Side-chain choices for a minibinder against a bacterial PaaI family thioesterase

An arginine on a strand of this bacterial PaaI family thioesterase meets two helices and a loop of an 87-residue minibinder. Beside it, the target's strands display a mix of leucines, serines and charged residues, and a loop adds a phenylalanine.

Target sequence: MSSPVGETFFGRRIPFLDLLGARTEGREKGRAVVTLEMREELRNSWQFAHGGVIVTLLDVCMGSAAVTVDPEAKGIVTAALSVSFFRSADGALRAEGRVLRGGRSIVHCEGEVRDAAGELVAKALGTFRLKRKSEDDPTRP

Starting binder sequence: SGSEELQEELDVMFVVAYLQVEVDIALLADGADKSEEGKRLLRKAKRIANRFRDGLAADADAKTLAKLMLKAQKAARELRESVERHQ

Predicted complex (target, then binder):
């Protein structure tokens, strides 16, 4: 079953992801899946998925996985993304994020996007900072 | 503290090294598929890279991760050499 990504991301509406039509299959400890069906508005000049769409899917799936590390987390911020692209993509896209290693405040994830044929479109490393309290929390860096 | 900062720096080093191995494997996969030696070395490199990933996920210590990293890097080099020989 899939749902809008915002429903599984701290209950916050995320208009950009709604605009893209990105959906989630939910998440489990250390892992999350986000899907997208391509459409014309998301294409680059070569008529395939815009690289920014691929990066967004990776950021979201990795960030969704990262929040599972600490059930007390109140938010998460992307600190760094490194993306490698291997194949142009169209049609149904599936992004999977998995936690590689995490401490109390910094979580590293890997992510990959595959097309409907299962071919690897892109891989990424993401680094995320967990937030345990509002922005007033004195333990924040 | 300095111990926590050192651990974070080591973690970054290991996760970056792991990702680079995976990218190398992905870039070499098509060339590897053109020979039986390449196919075998590709499967080996993927298996060893998965062990490195498992060590990261299991919070293995730095000595263990260094050994896994070196094995994964060696497997990726052997794969690259095989692909280059069959070009």

All structures and binding effects described here are computed, and only experiments could confirm them. Each round makes one substitution in the parent sequence, the best binder so far, and is judged against that parent.

Round 1. R53W gives a poorer predicted binder. Arg53, on the binder's second helix, lies against target Arg98 and Leu100. Tryptophan removes the close approach of two positive charges, but the variant cannot be placed reliably on the target. Its rigid ring may fit badly where a flexible chain could adapt.

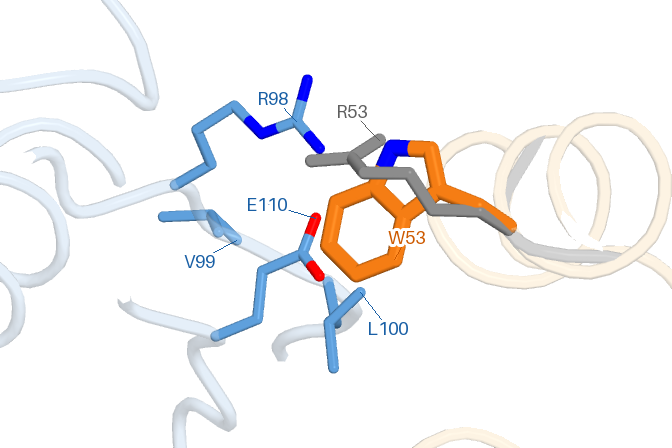
R53W is overlaid on the parent's pose near target Arg98, Val99, Leu100 and Glu110, with the old side chain gray, the new one orange and target residues blue. Each close-up shows one of several predicted models, with close polar atoms joined by dashes; a bond that most other predictions lack is treated as absent in the text.

Round 2. With L56Q, predicted affinity decreases. Leu56, also on the second helix, hydrogen-bonds to target Arg101 through its backbone. Glutamine could in principle make the same bond, so this contact does not explain why the variant's binding mode becomes uncertain.

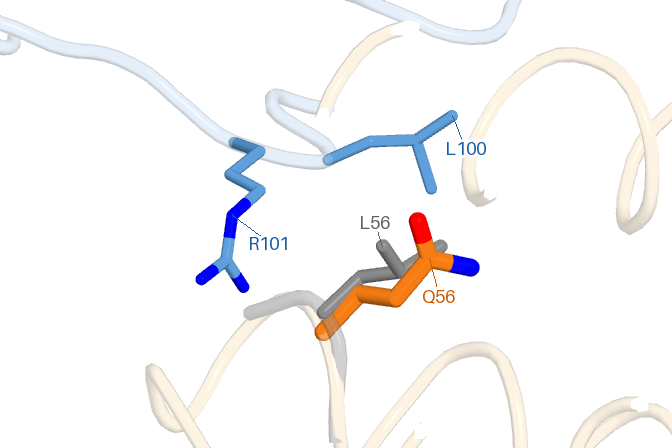
L56Q is shown with target Leu100 and Arg101.

Round 3. G55Q leaves computed binding about the same. Glycine and glutamine both only graze target Arg101 from this second-helix position, so the added side chain appears to have little to engage. The parent sequence is kept.

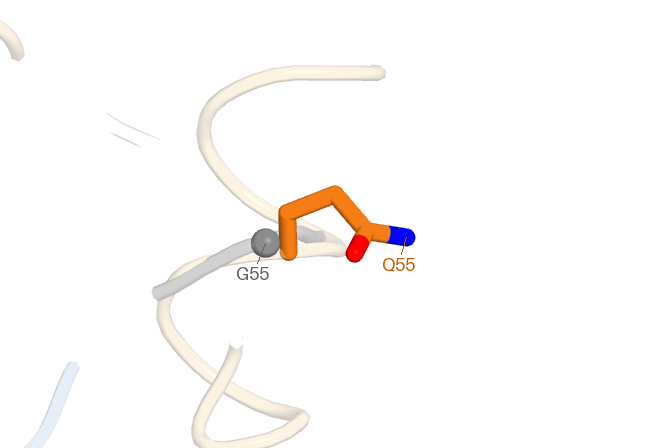
G55Q is shown with no target residue close enough to draw.

Round 4. L56H is expected to make a much weaker binder. The parent's backbone bond to target Arg101 gives way to a complex with no dependable arrangement. Histidine is more polar than leucine and less inclined to form a helix, which might unsettle the segment presenting that backbone.

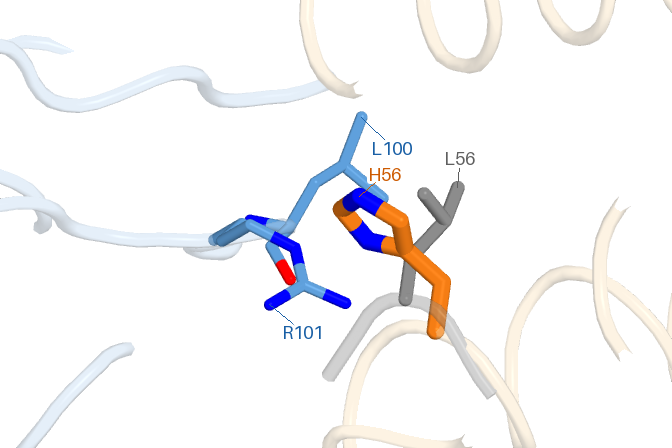
L56H appears beside target Leu100 and Arg101.

Round 5. Computed binding goes down with Y18T. From the binder's first helix, Tyr18 rests against target Leu100 and Glu110 and hydrogen-bonds to the glutamate. The threonine variant has no well-defined position on the target. Threonine keeps a hydroxyl, but is probably too short to reach Glu110 or cover Leu100.

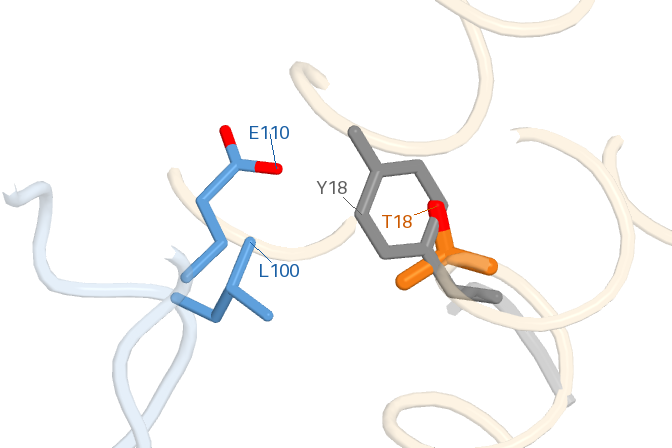
Y18T is shown with target Leu100 and Glu110.

Round 6. Predicted affinity is essentially unchanged by E22D. Glu22, on the first helix, lies against target Lys123. Aspartate keeps that contact and adds a salt bridge, but it also sits near the negative charge of target Glu110, and binder Tyr18 loses its packing against that glutamate. Gain and cost plausibly cancel, and Glu22 stays.

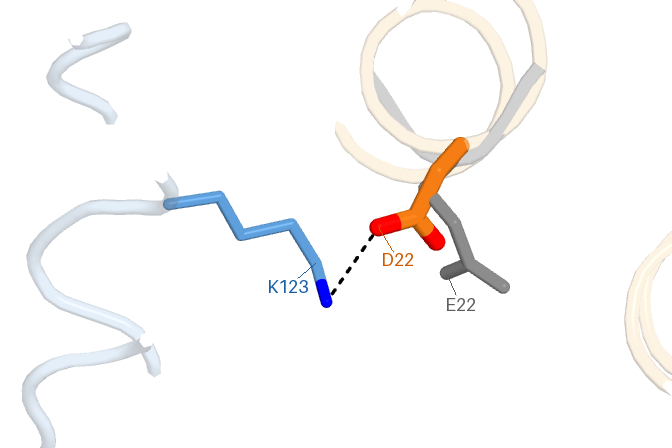
E22D appears next to target Lys123.

Round 7. The modelled interface deteriorates sharply with V15Q. Val15, on the first helix, nestles among target Leu100, His108 and Leu125, whereas the variant finds no convincing way to dock. A likely reason is that glutamine pushes a longer, polar side chain into a snug, largely nonpolar space.

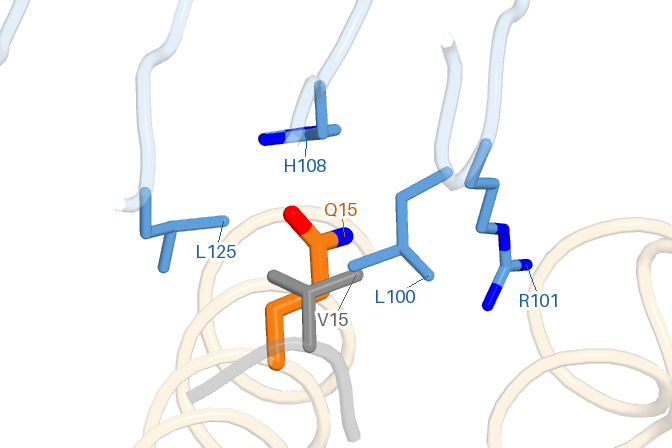
V15Q is shown among target Leu100, Arg101, His108 and Leu125.

Round 8. V15T is a poorer predicted binder. Threonine has nearly the shape of valine, with a hydroxyl replacing one methyl group, yet the contacts with target Leu100, His108 and Leu125 can no longer be assigned with confidence. This suggests that polarity is costly here even when size is preserved.

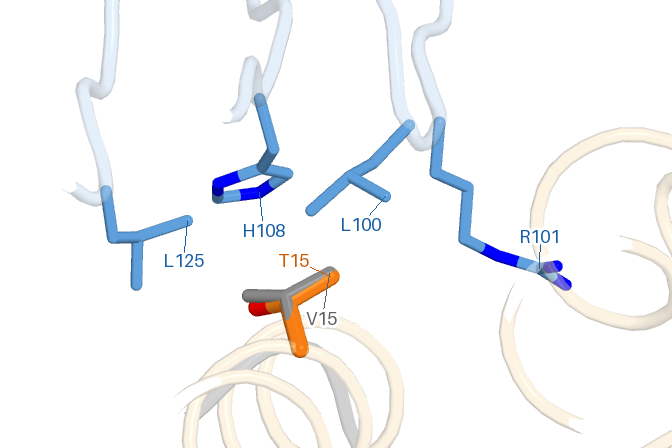
V15T is drawn with target Leu100, Arg101, His108 and Leu125.

Round 9. L56F decreases predicted affinity. Where leucine offered its backbone to target Arg101, phenylalanine leaves the bound geometry unresolved. Hydrophobicity alone is evidently insufficient. Leucine's shape or helix preference could account for all three replacements, though the contacts do not establish this.

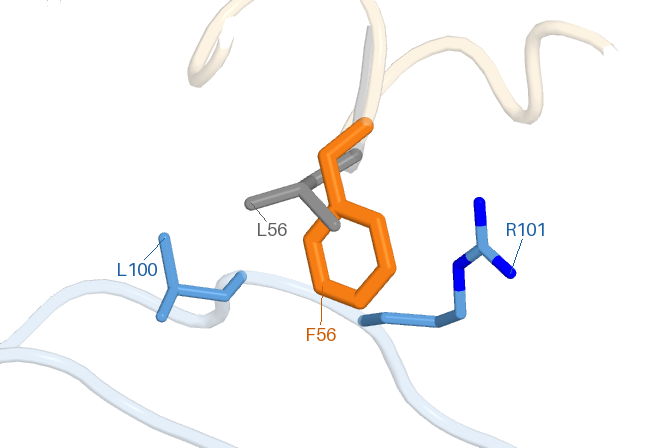
L56F is shown near target Leu100 and Arg101.

Round 10. With D11W, computed binding goes down steeply. Asp11, on the first helix, touches target Arg101 and forms a salt bridge with it. Tryptophan removes the charge and adds considerable bulk, and either change could explain why no trustworthy complex emerges.

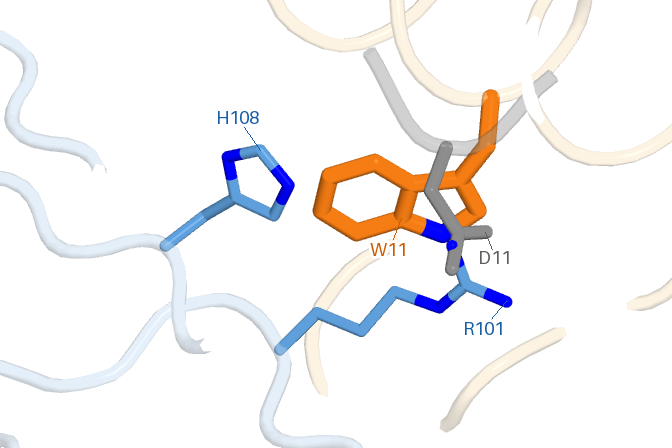
D11W appears with target Arg101 and His108.

Round 11. Q7E makes no appreciable difference to predicted affinity. Gln7, early in the first helix, only brushes target Arg101, and glutamate holds no consistent target contact. A complementary charge seems to offer little unless it is positioned to pair. The starting design remains the parent sequence.

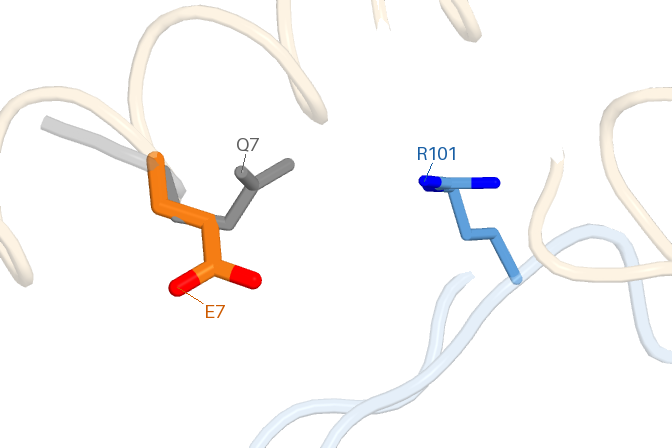
Q7E is shown with target Arg101.

Round 12. V15L is expected to give a weaker binder. Leucine is nonpolar like valine, but the defined fit against target Leu100, His108 and Leu125 becomes doubtful. Taken with the glutamine and threonine results, this implies that the site selects for compact shape as well as hydrophobicity.

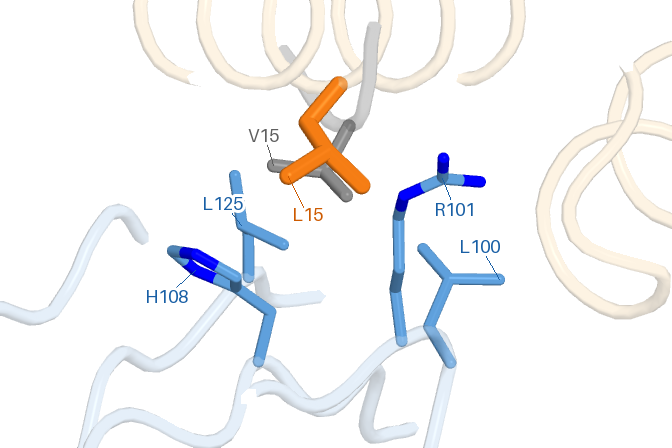
V15L appears among target Leu100, Arg101, His108 and Leu125.

Round 13. With L19Y, predicted affinity increases greatly. Leu19, on the first helix, contacts target Ala124 and Leu125. Tyrosine keeps both contacts and extends to target Ser82 and Lys123. It also hydrogen-bonds to the backbones of Ser82, Ser84 and Lys123 and to the Ser84 side chain, while binder Glu22 gains a salt bridge with Lys123. The ring probably helps by preserving nonpolar contact while delivering a hydroxyl to polar groups on the strands. L19Y joins the parent sequence.

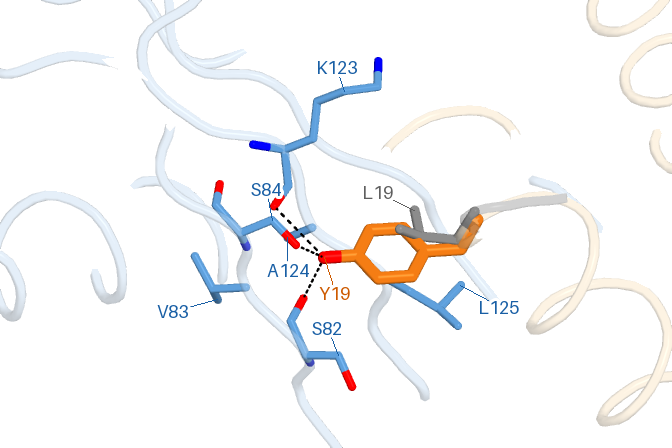
L19Y is shown with target Ser82, Val83, Ser84, Lys123, Ala124 and Leu125.

Round 14. The modelled interface deteriorates with R53M. In the Tyr19 parent, binder Arg53 contacts target Arg98, Leu100 and Glu110, forming a salt bridge with the last. Methionine retains only the Arg98 contact. Losing the ion pair and packing apparently outweighs any relief from repulsion between the arginines, and Arg53 stays.

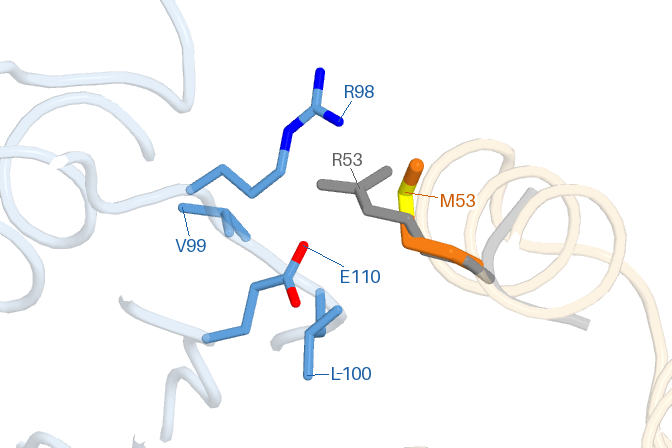
R53M is drawn beside target Arg98, Val99, Leu100 and Glu110.

Round 15. L27Q gives a better predicted binder. Leucine and glutamine both lean on target Phe86 from the first helix, so the contacts do not explain the gain. A polar amide may be better suited to a position that could be partly exposed to water. L27Q is carried forward alongside L19Y.

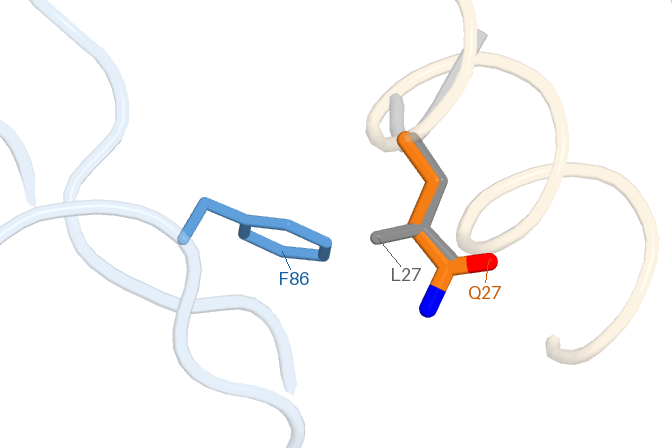
L27Q is shown next to target Phe86.

Round 16. Computed binding holds about level with M13A. Neither methionine nor alanine keeps in contact with the target from this first-helix position, which fits the neutral result. The substitution is not retained.

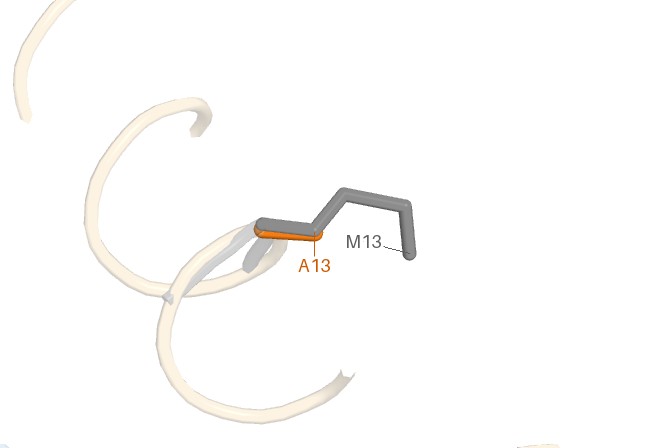
M13A is shown with no target residue near enough to draw.

The best design overall is L19Y/L27Q, a far better predicted binder than the start, with a confidently modelled interface.

Final binder sequence: SGSEELQEELDVMFVVAYYQVEVDIAQLADGADKSEEGKRLLRKAKRIANRFRDGLAADADAKTLAKLMLKAQKAARELRESVERHQ

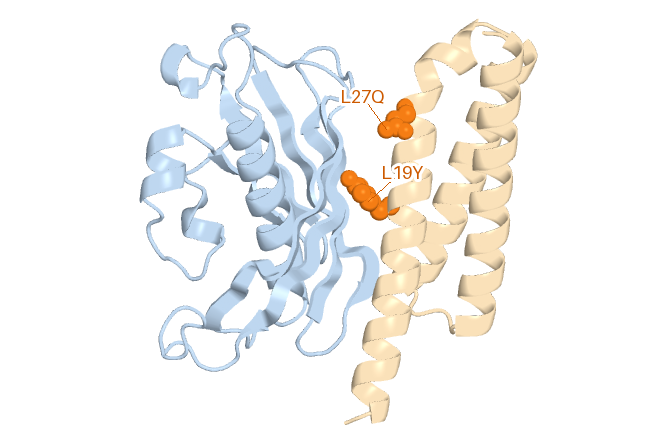
The whole final complex shows the target in pale blue and the binder in pale orange, with the L19Y/L27Q side chains as orange spheres.

Against this target, the predictions favor a helix that lays closely fitted side chains across the strands. Binder position 15 calls for a small nonpolar residue against target Leu100, His108 and Leu125, with valine the best of those tried. Tyrosine is preferred at binder positions 18 and 19, where it combines packing with hydrogen bonds: to target Glu110 from the first, and to target Ser82, Ser84 and Lys123 from the second. Further along, binder Val23, Ala26 and Gln27 meet target Phe86, and glutamine is favored over leucine at position 27.

The predictions also favor matched charges around these contacts. Binder Asp11 and Asp59 pair with target Arg101, an acidic residue at binder position 22 with target Lys123, and binder Arg53 with target Glu110. The binder's backbone adds hydrogen bonds from Leu56 and Ala60 to target Arg101 and from Ala57 to target Leu100. The changes to avoid in the binder are polar or larger residues at 15, a short side chain at 18, a bulky neutral one at 11, loss of the arginine at 53, and polar or aromatic replacements for Leu56.